How can a small protein grip a surface where exposed strand backbone, greasy side chains and charged groups lie side by side? Each polar group it covers must give up water, and that cost has to be repaid. This is the problem that the flagellar protein FliL from Sphingomonadaceae poses for a 77-residue minibinder.

Target sequence: MSSCVPYRRVAAVLLLAAAVPVHGANTEPRKAAEVPPADASFVTMQSIDAPIVDAGRVDGVLHVTITVQAKSEDEAAALTKRMPELRAAALPATIEFARLRASRFAPVDVERLAATITLPVKRVDATVDKVLIVKVSATEA

Starting binder: MIRTLKSGREIEIVKAGENFAITVATPRSGSPIPSFFNFLFDADDPATMAFFRRNLEADGDPDVDQIVALVREFRRA

Here is the predicted structure of the unmutated complex.
């Protein structure tokens, strides 16, 4: 199969490989230095899916993507290493929020969601400066 | 603030404490209830604005420029 990229590369292959990525493709030697400076203080948590319960039944799923902001790049790097602990604190808080306050028929109260998550997360690591809600949506179960 | 985006989606921006709460509502066919997605971020932090824009760009949002402009407009108000 041809790999036709306009200004990119071409190249290849299989099973594939191989394509290798390719031309040294995206394999250009300076990959290690590509951390974007503007994102240096933000650490994004793997998304959390929490059941929305109505009348004792699961009525939907709340999908939450949270970013924590540190005051410095060094602190953000440290928080990245602690992400499992931050997630372990955020998850129960998000589940409780979804059970008590979420609906797939209304916009999510993101101020209350963030407030619910912030204290448990800061209790894990006080270098968390802010909790941002990057994306929230609610879908049917 | 409530506005209609070029894509036809509606955006609402409100102040929520020290943050902006942003809701984008997308019409769904066959339903009177739109799909929603929401953001919450610190209005006073320029780095947060840059991060917000990059997240919209990464998602391929058709209204990135307009949304960013509306958030900046709301910030000044």
């Amino acid at each position: 199969m041809s790999s036709c990229v306009p200004y990119r590369r071409v190249a290849a292959v299989l099973l594939l490989a191989a394509a290798v990525p390719v031309h040294g493709a995206n394999t250009e030697p300076r990959k290690a230095a590509e951390v974007p400076p503007a994102d240096a203080s933000f650490v994004t948590m793997q998304s959390i899916d929490a059941p929305i319960v109505d009348a004792g039944r699961v009525d939907g799923v709340l999908h939450v993507t949270i970013t924590v902001q540190a005051k410095s790049e060094d602190e953000a790097a440290a928080l990245t290493k602690r992400m499992p602990e931050l997630r372990a604190a955020a998850l129960p808080a998000t589940i409780e929020f979804a059970r008590l306050r979420a609906s797939r028929f209304a916009p999510v109260d993101v101020e209350r969601l963030a407030a619910t998550i912030t204290l448990p997360v800061k209790r894990v690591d006080a270098t968390v400066d802010k909790v941002l809600i990057v994306k929230v949506s609610a879908t049917e179960a | 603030m409530i506005r209609t985006l070029k894509s036809g989606r509606e955006i609402e921006i409100v102040k929520a404490g020290e943050n902006f709460a942003i809701t984008v509502a997308t019409p769904r066919s066959g339903s009177p209830i739109p799909s929603f997605f929401n953001f919450l971020f610190d209005a006073d932090d320029p780095a947060t604005m840059a991060f917000f824009r990059r997240n919209l760009e990464a998602d391929g949002d058709p209204d990135v420029d307009q949304i960013v402009a509306l958030v900046r407009e709301f910030r000044r108000a």

All structures and outcomes here are computed, and none is confirmed by experiment. Each mutant is made from and compared with the current lead, initially the starting binder.

With glycine 17 to alanine and isoleucine 33 to leucine, is binding tighter, looser or the same?

Prediction: About the same. In the binder's loops, Ala17 gains a backbone hydrogen bond to target Glu111, and Leu33 reaches beyond target Phe105 to Arg104 and Glu140. The extra contacts bring no clear benefit, and neither change is kept.

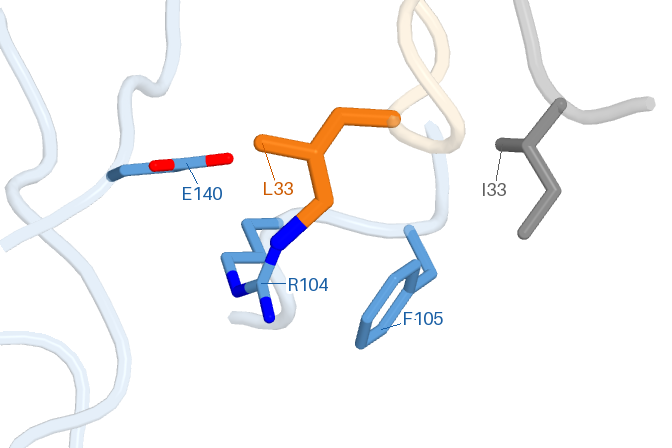
Isoleucine 33 to leucine, old side chain gray and new orange, with target Arg104, Phe105 and Glu140 in blue. In every panel, a dashed line is a polar contact in that particular model; a bond that most other predictions lack is treated as absent in the text.

Does phenylalanine 39 to tyrosine make a better binder than the current lead?

Prediction: Yes, a better one. This ring on the binder's fourth strand still rests on target Val134 and now meets Lys135 too, whose charged end may suit the hydroxyl. Although binder Asn38 loses a hydrogen bond to the backbone of target Val108, the mutant becomes the current lead.

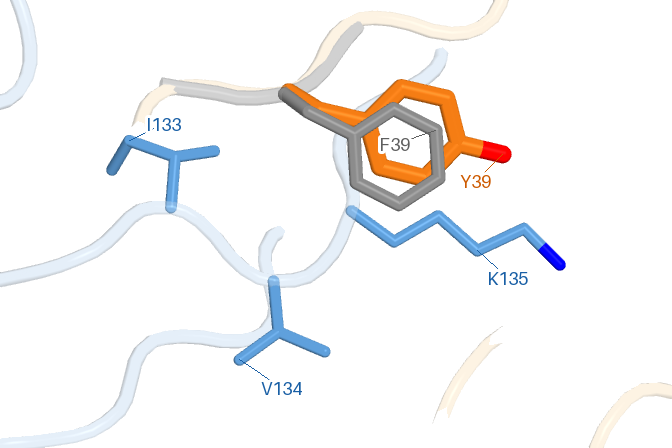
Phenylalanine 39 to tyrosine, beside target Ile133, Val134 and Lys135.

Does the mutant with threonine 48 to histidine and phenylalanine 51 to histidine bind less well?

Prediction: No, it binds far better. Both positions on the binder's first helix stay against target Phe42, while His48 adds a hydrogen bond to target Gln69 and His51 another to target Thr67. Polar rings plausibly suit this partly greasy, partly polar sheet. The changes share the credit and are carried forward.

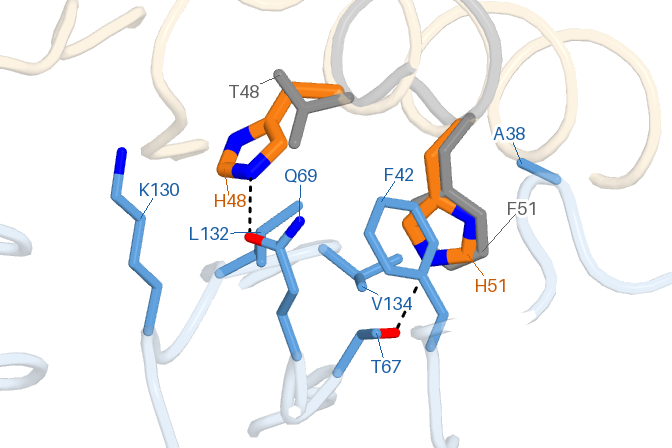
Threonine 48 and phenylalanine 51 to histidine, with target Phe42, Thr67 and Gln69.

Do phenylalanine 37 to histidine and aspartate 45 to histidine weaken binding?

Prediction: No, binding looks unaffected. Either ring at strand position 37 lies against target Lys135 and Ser137, and loop position 45 still only grazes target Gln69. Binder Asp42 loses its salt bridge to target Lys130 at no evident cost. The current lead stays.

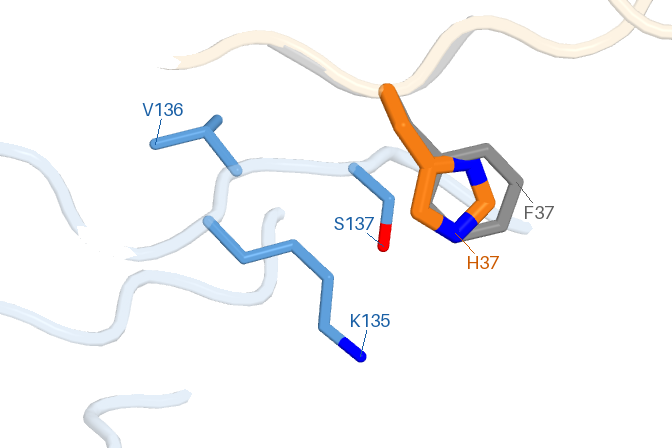
Phenylalanine 37 to histidine, near target Lys135 and Ser137.

How do glutamate 10 to valine and histidine 48 to tryptophan affect binding strength?

Prediction: It falls sharply. Position 10, on the second strand, has no steady target contact in either form. Binder Trp48 still covers target Phe42 and Leu132 but loses the Gln69 hydrogen bond, and it takes over packing against target Thr67 from binder His51. Crowding is a likely cause, and both changes are dropped.

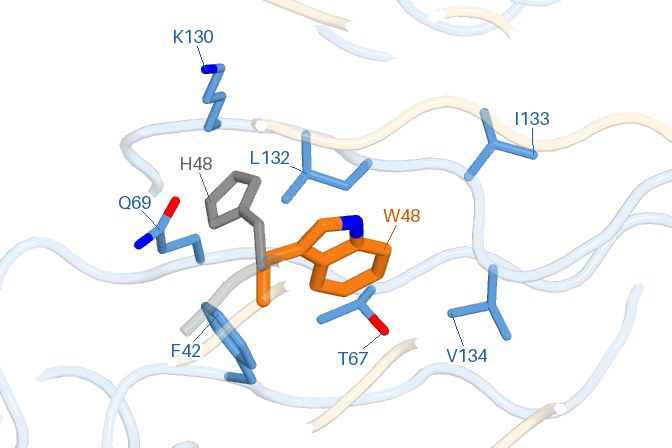
Histidine 48 to tryptophan, among target Phe42, Thr67, Gln69 and Leu132.

What is the verdict on phenylalanine 36 to tyrosine: tighter, looser or the same?

Prediction: Much the same. Both rings on the fourth strand sit against target Ala106 and Pro107. The binder shifts and its helix picks up contacts with target Val35 and Ala38, but the current lead stands.

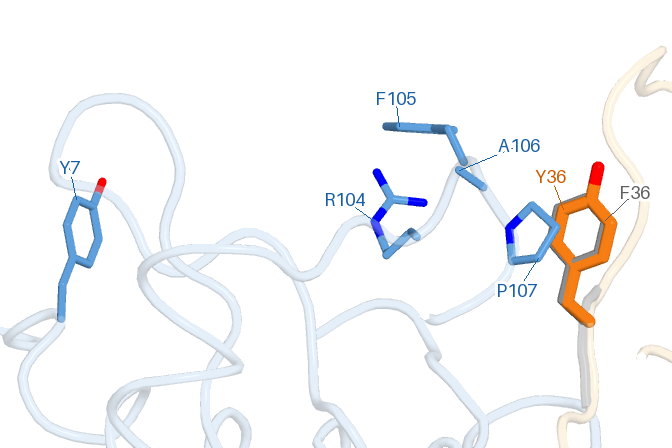
Phenylalanine 36 to tyrosine, beside target Ala106 and Pro107.

Is the mutant with leucine 40 to isoleucine and histidine 51 to tryptophan a better binder?

Prediction: No, a far poorer one. In the current lead, which stays, Leu40 pairs its backbone with target Ile133 and His51 hydrogen-bonds to target Thr67. The mutant cannot be placed reliably on the target, so its contacts offer no explanation.

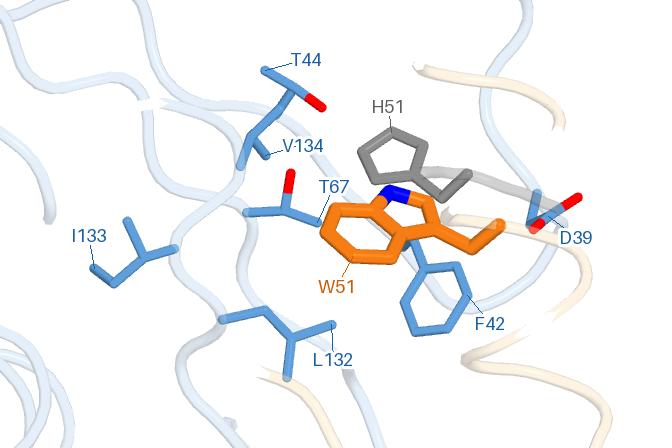
Histidine 51 to tryptophan, with target Phe42, Thr44 and Thr67.

With leucine 40 to tyrosine and glycine 60 to aspartate, does the binder hold less well?

Prediction: No, about as well. Binder Tyr40 retains leucine's contacts with target Val110 and Ile133 and extends to Glu111 and Ala114, suggesting room for a ring. Loop position 60 makes no steady contact either way. Neither change is kept.

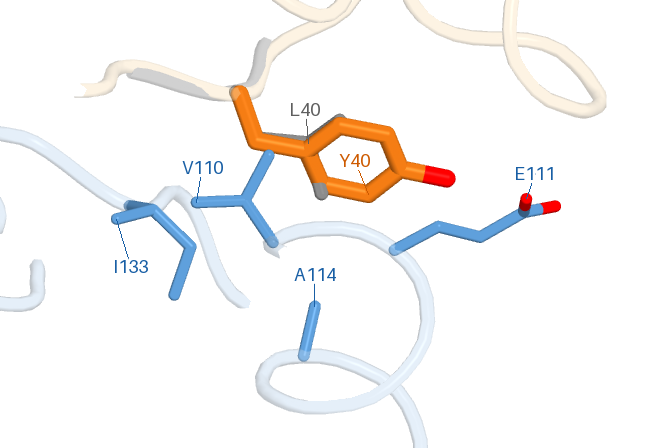
Leucine 40 to tyrosine, with target Val110, Glu111, Ala114 and Ile133.

Does tyrosine 39 to glutamine weaken binding?

Prediction: Yes, greatly. Glutamine hydrogen-bonds to the backbone of target Val134, but the ring's packing against Val134 and Lys135 disappears and the binder shifts. A flexible amide seems a poor substitute for a broad aromatic face, so tyrosine stays.

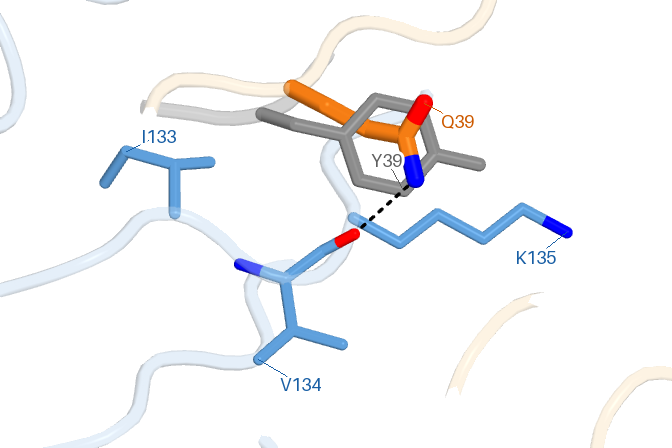
Tyrosine 39 to glutamine, beside target Val134 and Lys135.

What do histidine 48 to glutamine and asparagine 55 to glutamine do to binding strength?

Prediction: It decreases steeply. Binder Gln48 preserves histidine's contacts, including the bond to target Gln69, and helix position 55 still touches target Val134. Binder Asp42 and Ala47 lose target Lys130 and Asp39 respectively, but this hardly explains so large a drop. Both changes are discarded.

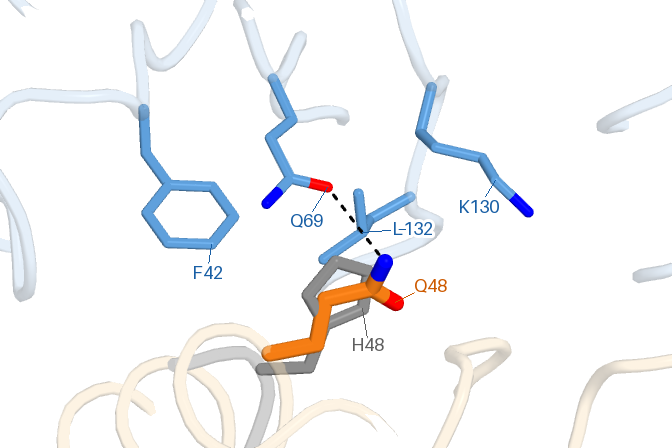
Histidine 48 to glutamine, with target Phe42, Gln69 and Leu132.

Is binding tighter, looser or the same with serine 35 to leucine and phenylalanine 37 to glutamate?

Prediction: Tighter. On the binder's fourth strand, Glu37 replaces ring packing against target Lys135 and Ser137 with a salt bridge to that lysine. Binder Leu35 brushes target Ala138 and Thr139, where serine has no steady contact. Charge pairing may help, though neither change is tested alone. Both enter the current lead.

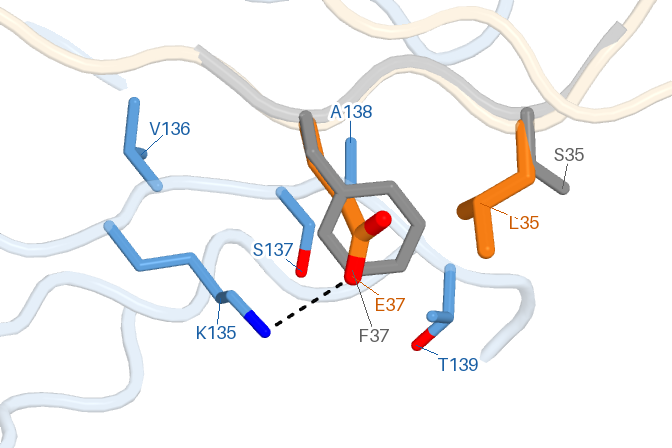
Serine 35 to leucine and phenylalanine 37 to glutamate, along target Lys135, Ser137, Ala138 and Thr139.

Do threonine 23 to isoleucine and histidine 48 to glutamine give a better binder?

Prediction: No, a poorer one. Position 23 on the third strand still meets target Pro107, and position 48 keeps its partners. Binder Asp42 loses its salt bridge, while Asn38 trades packing against target Val136 for a bond to the Val108 backbone. The cause is unclear, and the current lead stays.

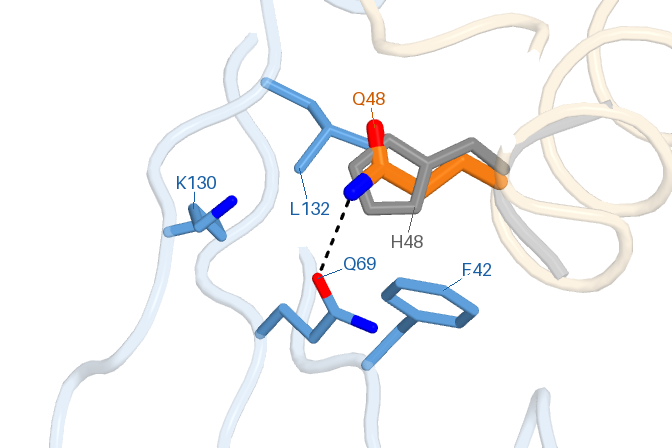
Histidine 48 to glutamine, near target Phe42, Gln69 and Lys130.

Does the mutant with glycine 17 to glutamine and histidine 51 to arginine bind less well?

Prediction: Yes, less well. Binder Gln17 meets target Glu111 more fully than glycine does. Binder Arg51 gains a salt bridge to target Asp39 and a hydrogen bond to Thr44 but leaves Thr67, which a compact ring may fit better. Neither change is kept.

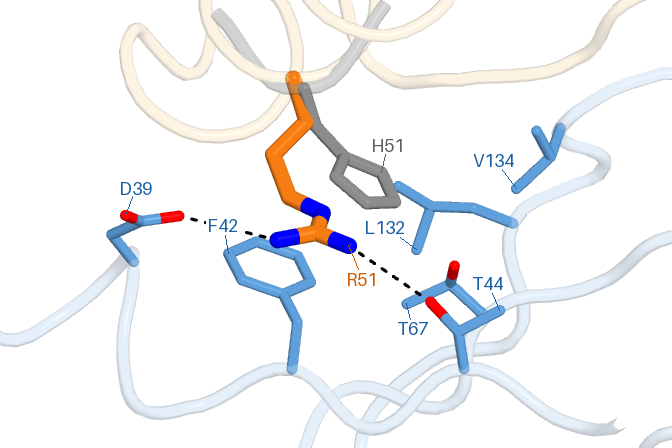
Histidine 51 to arginine, among target Asp39, Phe42, Thr44 and Thr67.

Is binding weakened by glutamate 37 to glutamine and asparagine 38 to tryptophan?

Prediction: Yes, severely. Neutral Gln37 touches target Lys135 without the salt bridge. Binder Trp38 keeps its backbone pairing with target Val136, but its bulk may be what lifts binder Thr23 and Phe36 off target Pro107. Either change could be responsible, and both are dropped.

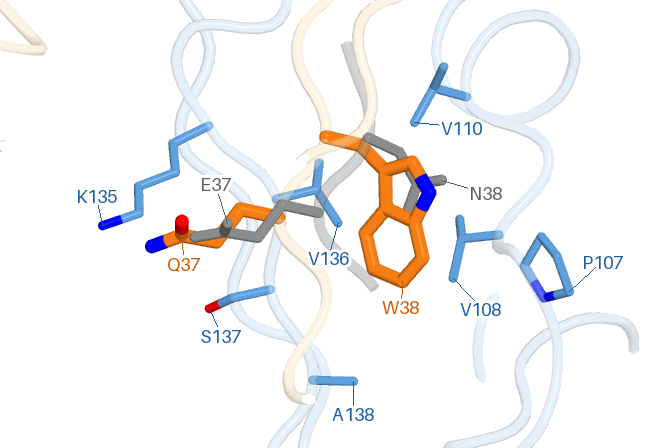
Glutamate 37 to glutamine and asparagine 38 to tryptophan, with target Pro107, Lys135 and Val136.

What is the impact of alanine 21 to leucine and leucine 40 to phenylalanine on binding strength?

Prediction: It decreases. On the binder's third strand, Leu21 presses against target Val110, which alanine only grazes. Binder Phe40 adds target Glu111 and Ala114, while binder Ala16 loses Glu111. Since tyrosine is tolerated at 40, enlarging both residues may overfill the space. The current lead stays.

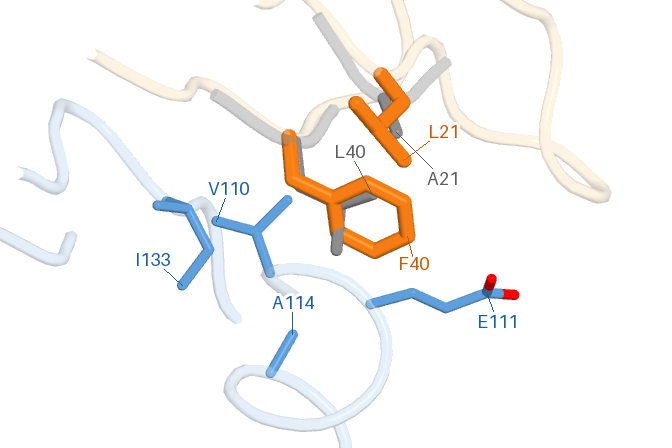
Alanine 21 to leucine and leucine 40 to phenylalanine, around target Val110, Glu111 and Ala114.

Do phenylalanine 20 to valine and histidine 48 to glutamine leave binding tighter, looser or the same?

Prediction: About the same. Strand position 20 has no steady target contact before or after, and binder Gln48 again holds target Phe42, Leu132 and Gln69. Glutamine can apparently serve here, so the earlier losses may owe more to its companion changes at 55 and 23. Neither change is kept.

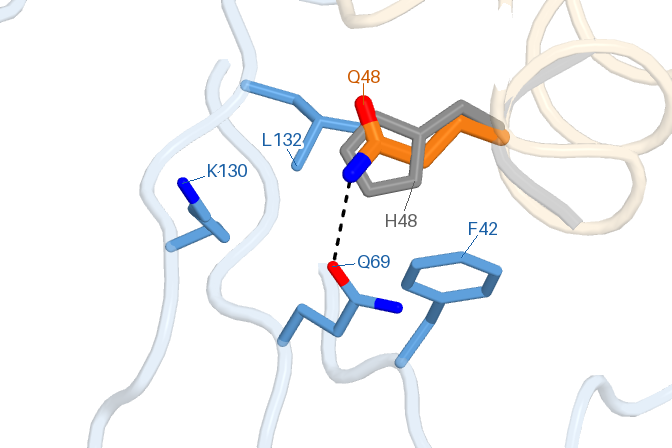
Histidine 48 to glutamine, beside target Phe42, Gln69 and Leu132.

Does combining isoleucine 33 to methionine with phenylalanine 36 to tyrosine improve on the current lead?

Prediction: No, they are on par. Binder Met33 keeps the contact with target Phe105, and Tyr36 those with target Ala106 and Pro107. This target loop seems to accept similar side chains, and the current lead is unchanged.

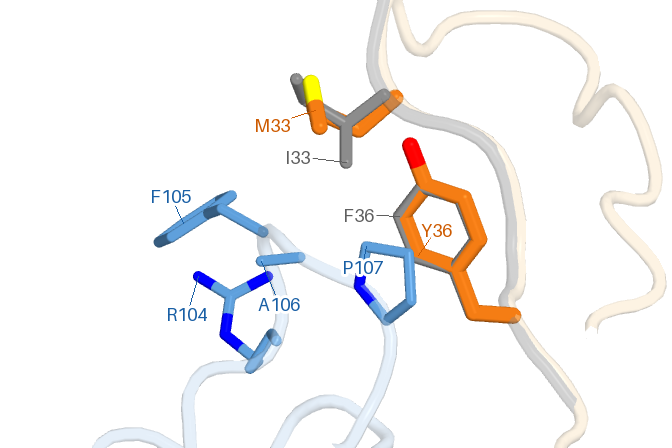
Isoleucine 33 to methionine and phenylalanine 36 to tyrosine, by target Phe105, Ala106 and Pro107.

The best design overall carries Leu35, Glu37, Tyr39, His48 and His51. It is predicted to bind far better than the start, with a confidently modelled interface.

Final binder: MIRTLKSGREIEIVKAGENFAITVATPRSGSPIPLFENYLFDADDPAHMAHFRRNLEADGDPDVDQIVALVREFRRA

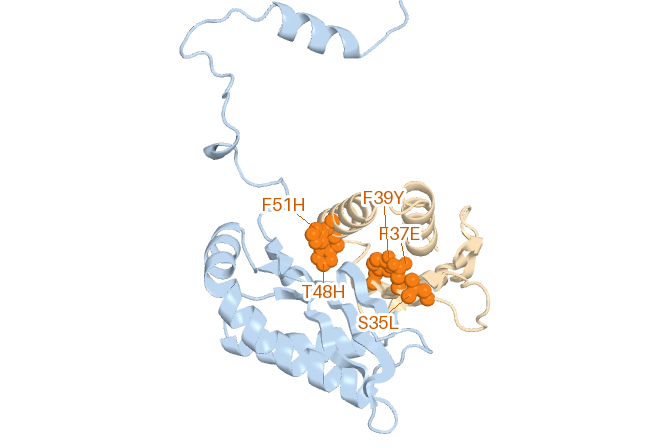
The final complex, target pale blue and binder pale orange, with side chains that differ from the start as orange spheres.

What does this target want from a binder? The predictions favor a strand whose backbone pairs with target Val136 and Ile133 through binder Asn38 and Leu40. Along it, they favor tyrosine at 39 over target Val134 and Lys135, and glutamate at 37 facing that lysine, tested together with leucine at 35. On the binder's helix, they favor compact polar rings at 48 and 51 that cover target Phe42 while bonding to Gln69 and Thr67. Binder position 33 accepts several nonpolar side chains and 36 either phenylalanine or tyrosine, while Thr23 and Asn55 look safest retained.

The clearest change to avoid is tyrosine 39 to glutamine. Tryptophan at 38, 48 or 51, arginine at 51, and joint enlargement of 21 and 40 also accompany weaker predicted binding, though only in paired changes. Matching size and polarity appears to matter more here than adding contacts.